The site on this Enterobacteriaceae esterase poses a problem of mixed chemistry. Nonpolar side chains from helices and loops lie among polar and charged ones, so an antibody Fv has to bury greasy surface without stranding a charge or leaving hydrogen-bonding groups unpaired.

Target sequence: MWDSVGKIDNKTWFVAHSLGCVTILRLLAQLTVNEMPAGIILVSGFNETLPIWRQHGLSEMDTFIYPPLEMGQIVNGVKHRYVIGSLNDTIVPTELTLKLSQQLNAPFYALPDSGHFLGDDGINELPLVLQLLI

Starting Fv: VH: EVQLLESGPELVRLGASVKVSCKASGYIFLLFPIYWVKQSHGKSLEWIGYILPVNDFTSYNQKFKGKATLTVDKSSSTAFMHLNSLTSEDSAVYYCARNRSPDFLFLELAYWGQGTSVTVSS VL: DIVMTQAAPSVPVTPGESVSISCRSSKSLVFADGSNLLYWFLQRPGQSPQLLIYRASNRYSGVPDRFSGSGSGTAFTLRISKVEAEDVGVYYCMQSYLLPATFGGGTKLDVK

Computed backbone of the complex, before any changes:
């Protein structure tokens, strides 16, 4: 699922999950439009503090979401932008993933029962991701 | 192949400072935090903290605040840990480490440097 | 801080036998998704730690089938079936449920 490449060009795709989504977006926000990848697929992403971080005393995890992202270059420079969420995600509330999709002006695909898209949830592959890459 | 290559052994004087390096390769350095772990001789492991290279933000175990400072050099894909005001209790092997996957919520430390031995002499 | 306890500092074993290593946490490690944020590492003599088991029961890539993890809540077990000479080392559990992440004291597998 994860794509680890040394250099980014206009043929590169990133598939990211959970906290990795905001981290990839933060990398992309530092790029010029000529350096942008072809596409991004963001699964259970968020761009704000999680309720579970507050509940578990994990406020230092906010280091991953600050400073606030400037999405303009990503929206203008990355041609293919997709956001996938799950309606029963207990780690990242679905409304936060929807809100991320709105910030990216990206299609949002909501799956009814995929949890947080962990292998433990019985999901070892995600066919929608493969379909979007084609 | 993900690799973390740490700097060599350090013998330093009491009260001095030392800087341990961790050079990353085989992945996009900016996308993963670098974690630091201490192991005193014959003892268990202690989590020191992490730095996220993309934004330079850090988090420290309270025990190590004021003792350790974490930085990165993005151009060389290298993380650093600076230890100040060294005492004999700082003599240990120091590891850098990285998560298995981009999902940092679980701290699944799959990749480890070889360790840097720091020995503080009186 | 969550205290991780490995009651046995050493476990003797004969090659070909099975062994279990226990770990207990001072608080439940069950996360919101039902997973247990508990990890097992092996540190062979002179080497850095290597990840064996993540989230209590998942084998990391390349880890032999003879290693398995089980348990939930506050009590966890690493089982090694048919121990081999290369399994010598110290086994650590670690929790990531609450920062700072903390490790157990380690259990040395003493292969005779």
């Amino acid at each position: 699922m994860w794509d680890s490449v040394g250099k980014i060009d206009n043929k590169t795709w990133f598939v990211a999950h959970s906290l990795g989504c905001v981290t990839i977006l933060r990398l992309l926000a530092q790029l010029t439009v000529n350096e942008m990848p072809a596409g991004i697929i963001l699964v259970s992403g968020f761009n704000e503090t999680l309720p579970i971080w507050r509940q578990h005393g994990l406020s230092e995890m906010d280091t991953f979401i600050y400073p606030p992202l400037e999405m303009g270059q990503i929206v203008n420079g990355v041609k293919h932008r997709y956001v996938i969420g799950s309606l029963n995600d207990t780690i990242v509330p679905t409304e936060l993933t929807l809100k991320l999709s709105q910030q990216l002006n990206a299609p949002f695909y909501a799956l009814p029962d995929s949890g947080h898209f962990l292998g433990d949830d019985g999901i070892n592959e995600l066919p929608l991701v493969l379909q979007l890459l084609i | 192949e993900v690799q973390l290559l740490e700097s060599g052994p350090e013998l330093v004087r009491l009260g001095a400072s030392v800087k341990v390096s961790c050079k990353a390769s085989g992945y996009i350095f900016l996308l993963f935090p670098i974690y630091w772990v201490k192991q005193s001789h014959g003892k268990s492991l202690e989590w020191i903290g992490y730095i996220l290279p993309v934004n330079d933000f850090t988090s420290y175990n309270q025990k190590f605040k004021g003792k350790a400072t974490l930085t990165v050099d993005k151009s060389s894909s290298t993380a650093f840990m600076h230890l100040n005001s060294l005492t004999s209790e700082d003599s240990a092997v120091y590891y850098c480490a990285r998560n298995r996957s981009p999902d940092f919520l679980f701290l699944e430390l799959a990749y480890w440097g070889q360790g840097t031995s720091v020995t503080v002499s009186s | 801080d969550i205290v991780m306890t490995q009651a046995a500092p050493s476990v003797p074993v004969t090659p070909g036998e099975s062994v279990s290593i226990s770990c207990r946490s001072s608080k439940s490690l069950v996360f919101a998704d039902g997973s247990n944020l508990l990890y097992w590492f092996l540190q062979r003599p002179g080497q850095s730690p290597q990840l064996l088991i993540y989230r209590a029961s998942n084998r990391y890539s390349g880890v032999p089938d003879r290693f398995s993890g089980s348990g939930s809540g506050t009590a966890f077990t690493l089982r090694i079936s048919k121990v081999e000479a290369e399994d010598v080392g110290v086994y650590y559990c670690m929790q990531s449920y609450l920062l700072p992440a903390t490790f157990g004291g380690g259990t040395k597998l003493d292969v005779k």

Heavy- and light-chain residues carry the prefixes H: and L:, target residues carry none, and numbering is sequential along each chain. Every structure and binding outcome here is computed, and none is measured. The starting Fv, which has no reliable predicted pose, serves as the initial working design.

## Design 1: H:P102V

This mutation replaces a CDR-H3 proline whose contacts are unknown, since the starting pose is uncertain. The design ranks worse and is dropped. It has no dependable pose either, so contacts offer no explanation, though valine may loosen a loop that proline restrains.

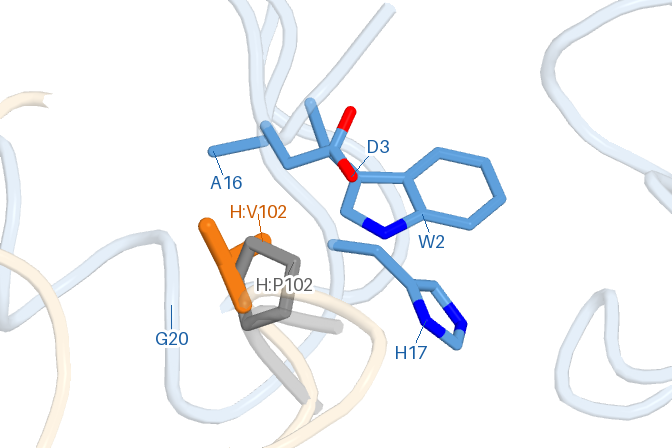
H:P102V near target W2, D3, A16, H17 and G20, with the old side chain in gray, the new one in orange and target residues in blue. Each close-up shows one of several predicted models, with close polar atoms joined by dashes; the description keeps to bonds found in a majority of the models.

## Design 2: L:D33R

An aspartate in CDR-L1, also without assignable contacts, becomes arginine, reversing the charge and lengthening the side chain. The variant underperforms in silico, and the starting Fv stays. The pose is still unresolved, so the effects of charge and size cannot be told apart.

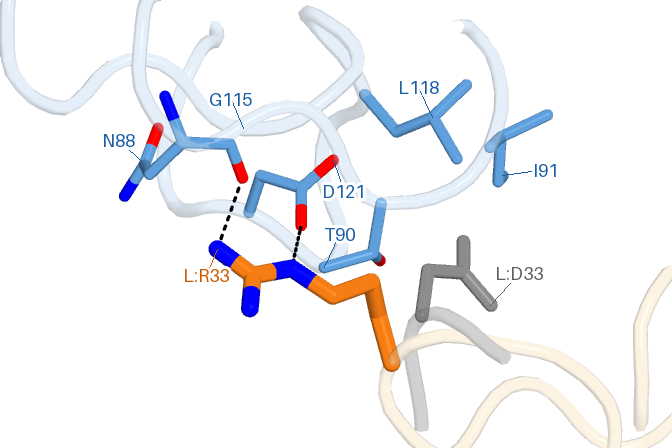
L:D33R with target N88, T90, I91, G115, L118 and D121.

## Design 3: H:N55A

Alanine replaces a CDR-H2 asparagine that has no established target partner. The result ranks higher and becomes the working design. A credible pose now emerges, with H:A55 resting against F64. A methyl group probably suits this aromatic neighbor better than an amide, which is costly to strip of water unless it finds hydrogen bonds.

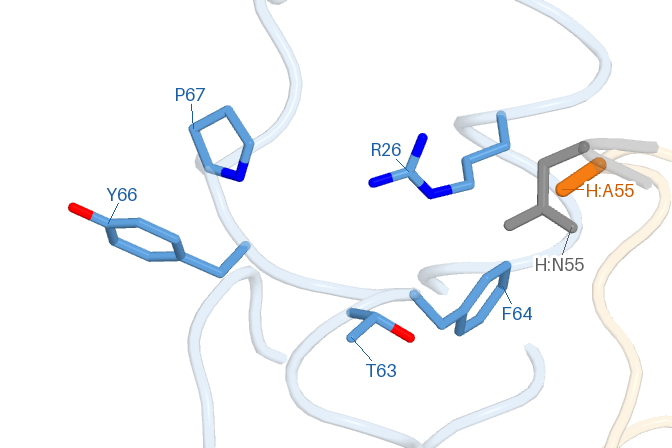
H:N55A with target R26, T63, F64, Y66 and P67.

## Design 4: H:F32Y

H:F32 in CDR-H1 lies against W2, and the mutation adds a hydroxyl to its ring. The change is predicted to be beneficial and is carried forward.

The tyrosine itself makes no persistent target contact, and H:V2 loses its contact with D3. Across the interface, L:A32 now packs against T90, while L:D33 forms a backbone hydrogen bond with the same residue. The gain may come from a small shift of the whole Fv that engages CDR-L1.

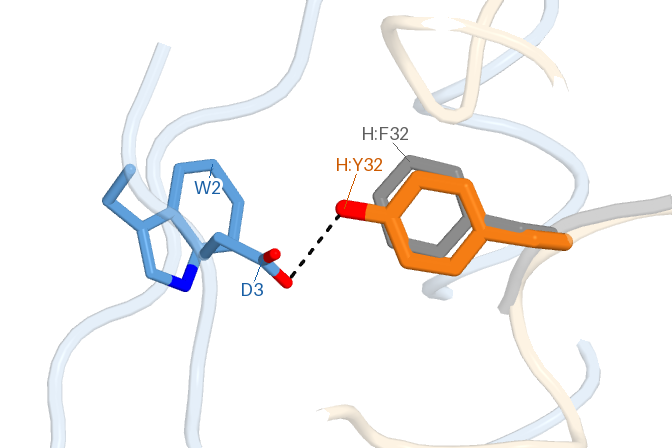
H:F32Y with target W2 and D3.

## Design 5: H:L52K

The CDR-H2 leucine H:L52, which contacts both T23 and F64, is exchanged for lysine. This design is expected to be a much weaker binder and is discarded. The prediction no longer settles on a pose. Lysine probably gives up the branched, nonpolar fit of leucine while bringing a charge to two residues that cannot neutralize it.

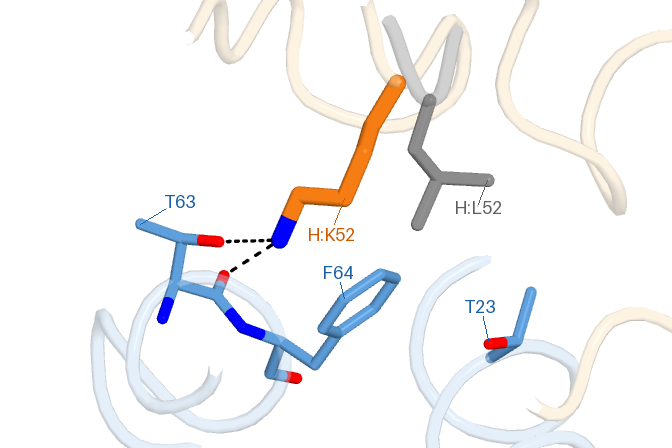
H:L52K with target T23, T63 and F64.

## Design 6: H:L105Y

In CDR-H3, H:L105 sits against L19, and tyrosine takes its place. The design ranks far lower, so the leucine stays. No trustworthy pose remains. A plausible reading is that the space beside L19 fits a compact aliphatic group but not a longer, rigid ring with a polar tip.

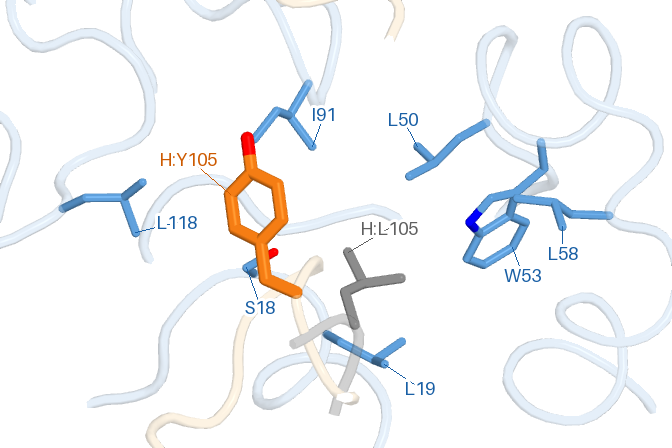
H:L105Y with target S18, L19, L50, W53, L58, I91 and L118.

## Design 7: H:L107T

Another CDR-H3 leucine, H:L107, has no lasting contact with the target and is changed to the smaller, more polar threonine. The variant outperforms the working design in silico and replaces it. Threonine also stays clear of the target, while L:D33 gains a contact with L118. Any benefit is probably indirect, perhaps through the shape of CDR-H3 or the way it sits against the light chain.

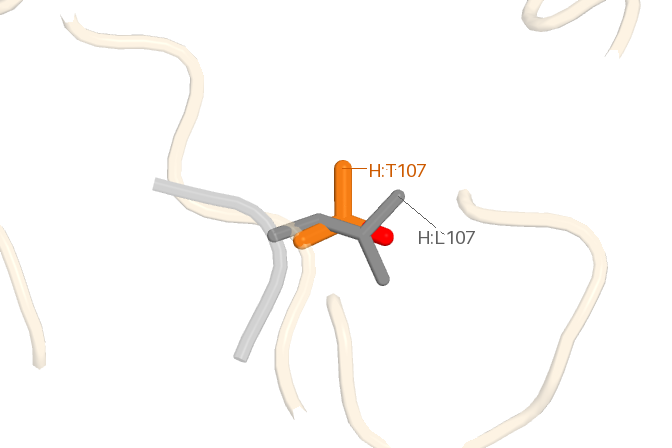
H:L107T, with no target residue close enough to be drawn.

## Design 8: H:P33A and L:S35N

Two mutations enter together. H:P33 in CDR-H1 has no regular target contact, and L:S35 in CDR-L1 only grazes L118. The pair ranks better, and both are kept.

Little changes at the mutated positions: H:A33 remains off the target and L:N35 still just brushes L118. Elsewhere, H:P102 gains packing and a backbone hydrogen bond with T23, and H:D103 comes to rest on L19. The H:K65 salt bridge to E60 disappears, as do the backbone hydrogen bonds of L:A32 with T90 and L:Y97 with H56. Closer seating of CDR-H3 seems to outweigh these losses, but neither mutation can be credited alone.

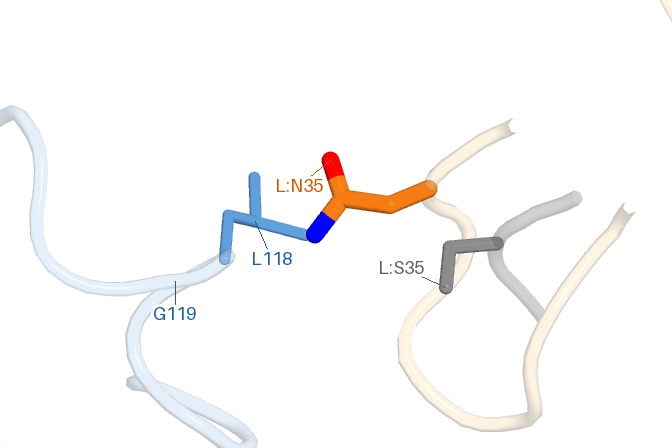
L:S35N with target L118 and G119.

## Design 9: H:L30F

H:L30 in CDR-H1 touches W2 and L27, and phenylalanine keeps the position hydrophobic while enlarging it. The mutation is predicted to be strongly deleterious and is not retained. The complex loses its defined pose, which suggests that a flat, bulky ring cannot fit where leucine does. Hydrophobicity alone does not appear to be enough.

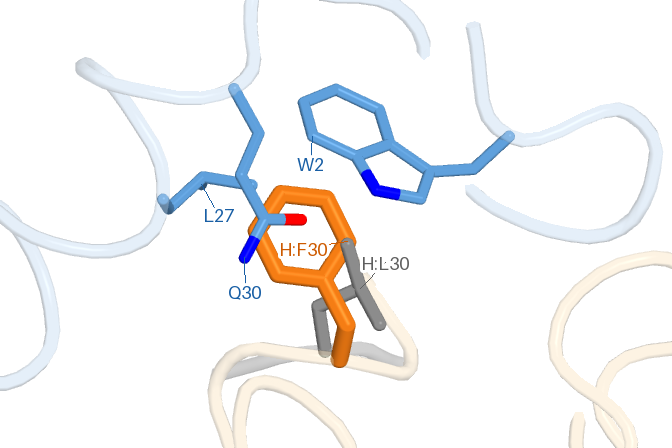
H:L30F, laid onto the earlier design's pose, with target W2, L27 and Q30.

## Design 10: H:I28K

Nearby in CDR-H1, H:I28 packs against the aromatic pair W2 and F14, and it is mutated to lysine. This variant ranks far worse, leaving the working design unchanged. Again the Fv cannot be placed with confidence. Lysine can interact favorably with aromatic faces, but here the loss of branched packing and the cost of burying a charge probably dominate.

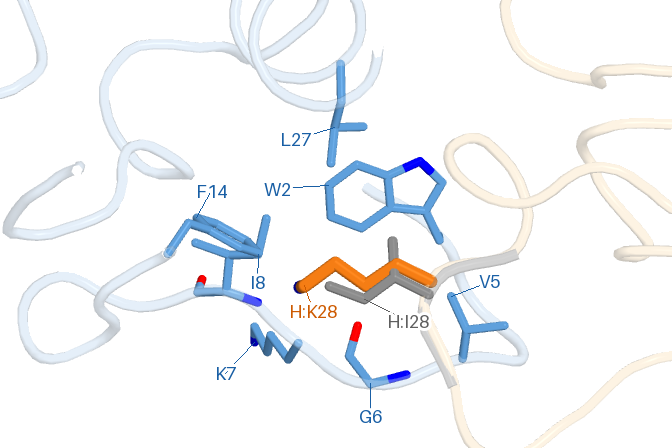
H:I28K, laid onto the earlier design's pose, with target W2, V5, G6, K7, I8, F14 and L27.

## Design 11: H:F104L

The ring of H:F104 in CDR-H3 spans L19, M61 and F64, and leucine is substituted for it. In silico the design underperforms by a wide margin, and phenylalanine is retained. Leucine reaches the same three residues, so the identity of the partners does not explain the drop. The smaller side chain may fill the space less completely, and it cannot make ring-to-ring contact with F64.

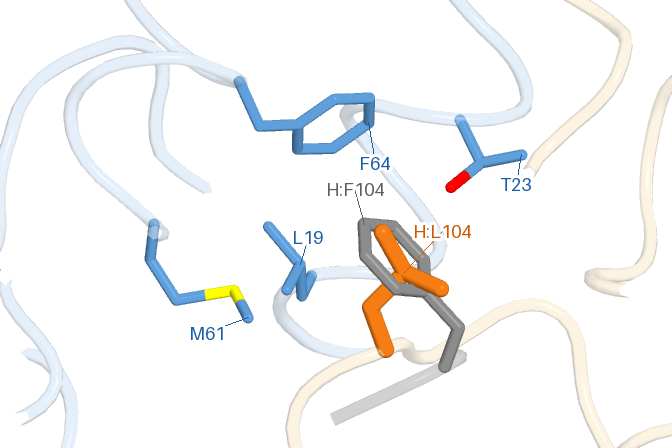
H:F104L with target L19, T23, M61 and F64.

## Design 12: L:F31Y and L:L99Q

Both mutations add polarity to the light chain. L:F31 in CDR-L1 leans on I91, whereas L:L99 in CDR-L3 has no consistent target contact. Together they are predicted to be about neutral, and neither is adopted.

L:Y31 keeps I91 and also reaches I52, while L:Q99 stays off the target. Meanwhile H:D103 moves close to D120, pairing two negative charges. That repulsion may offset the extra packing, though the separate effects of the mutations are unknown.

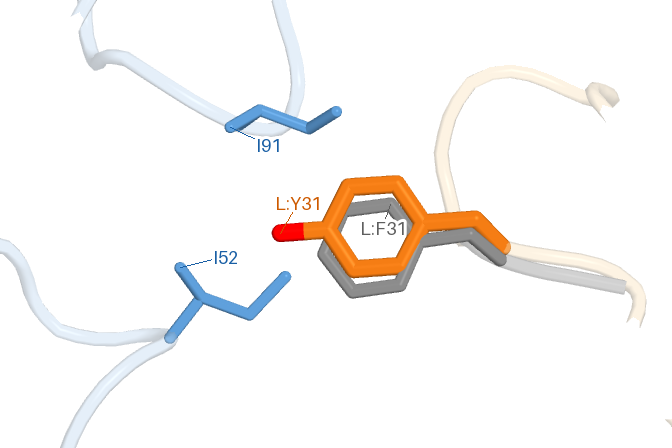
L:F31Y with target I52 and I91.

## Design 13: H:Y27I

H:Y27 in CDR-H1 makes only glancing contact with V5 and G6, and it becomes isoleucine. The design ranks lower and is set aside. H:I27 finds a contact with L27, but its neighbor H:I28 loses F14. The tyrosine may help hold the loop so that H:I28 meets both aromatic partners, making the new contact a poor trade.

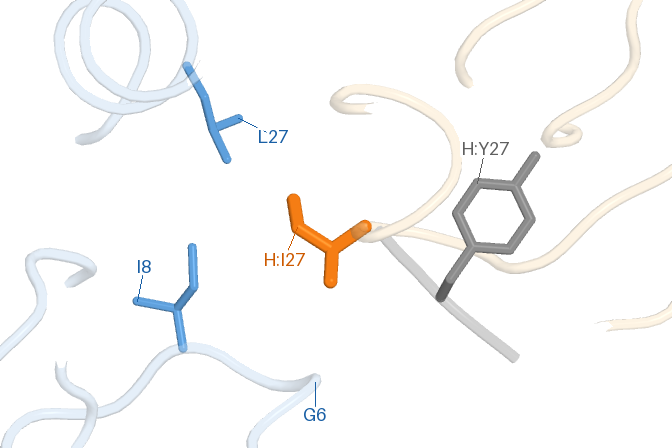
H:Y27I, with the old binder laid onto the new pose, beside target G6, I8 and L27.

## Design 14: H:A55V and L:R55L

H:A55 in CDR-H2 contacts F64, and L:R55 in CDR-L2 lightly touches L118, G119 and D120. With valine and leucine in their places, the Fv is expected to be a weaker binder, and the pair is rejected.

H:V55 keeps F64 and adds R26, while L:L55 has no stable target contact. Removing a positive charge near D120 could be responsible, as could crowding by valine. The combined result does not distinguish the two.

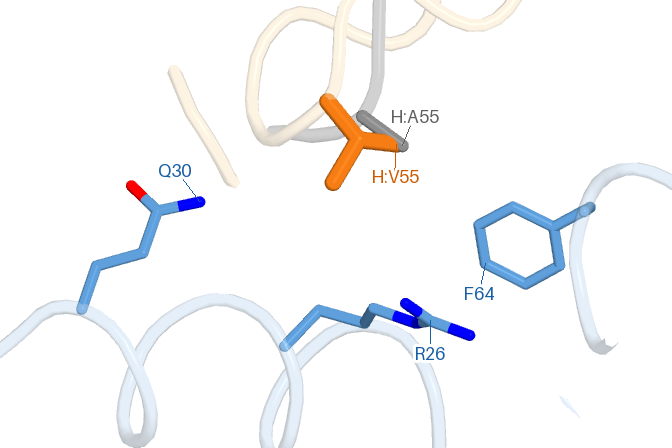
H:A55V with target R26, Q30 and F64.

## The resulting Fv

The best overall is design 8, which carries H:F32Y, H:P33A, H:N55A, H:L107T and L:S35N. It ranks far better than the starting Fv, although its interface is predicted with only moderate confidence.

Final Fv: VH: EVQLLESGPELVRLGASVKVSCKASGYIFLLYAIYWVKQSHGKSLEWIGYILPVADFTSYNQKFKGKATLTVDKSSSTAFMHLNSLTSEDSAVYYCARNRSPDFLFTELAYWGQGTSVTVSS VL: DIVMTQAAPSVPVTPGESVSISCRSSKSLVFADGNNLLYWFLQRPGQSPQLLIYRASNRYSGVPDRFSGSGSGTAFTLRISKVEAEDVGVYYCMQSYLLPATFGGGTKLDVK

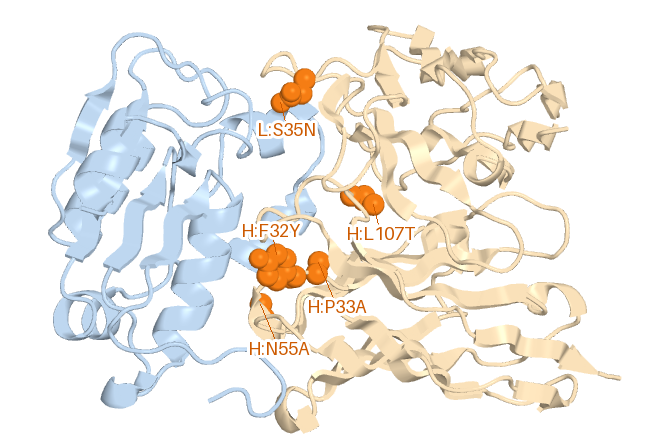
The whole final complex, with the target in pale blue, the binder in pale orange and side chains that differ from the start as orange spheres.

## What this target wants

The predictions favor a closely fitted hydrophobic interface, carried mainly by the heavy chain. CDR-H1 supplies branched aliphatic side chains: H:I28 on W2 and F14, H:L30 on W2 and L27, and H:L31 on T23, I24 and L27. CDR-H2 surrounds F64 with H:L52, the small H:A55 and the aromatic H:F57, while H:V54 covers R26 and L27. In CDR-H3, the preference is for an aromatic ring at H:F104, against L19, M61 and F64, and a leucine at H:L105, against L19. H:P102 sits on T23, and L:F31 and L:D33 add contact with I91.

The acidic loop is modelled with charged and polar partners. H:R100 forms salt bridges with D120 and D121, H:S101 hydrogen-bonds to D120, and L:Y54 to D121. These pairings come from the final model and were not probed by mutation.

The predictions disfavor lysine at H:I28 or H:L52, aromatic bulk at H:L30 or H:L105, and a reduction of H:F104 to leucine. They also argue, less strongly, against H:Y27I and, in the starting Fv, H:P102V and L:D33R. Apart from H:N55A, the retained mutations lie where the new side chain touches the target little or not at all. The predictions therefore favor preserving the fitted hydrophobic contacts and adjusting the loop residues around them.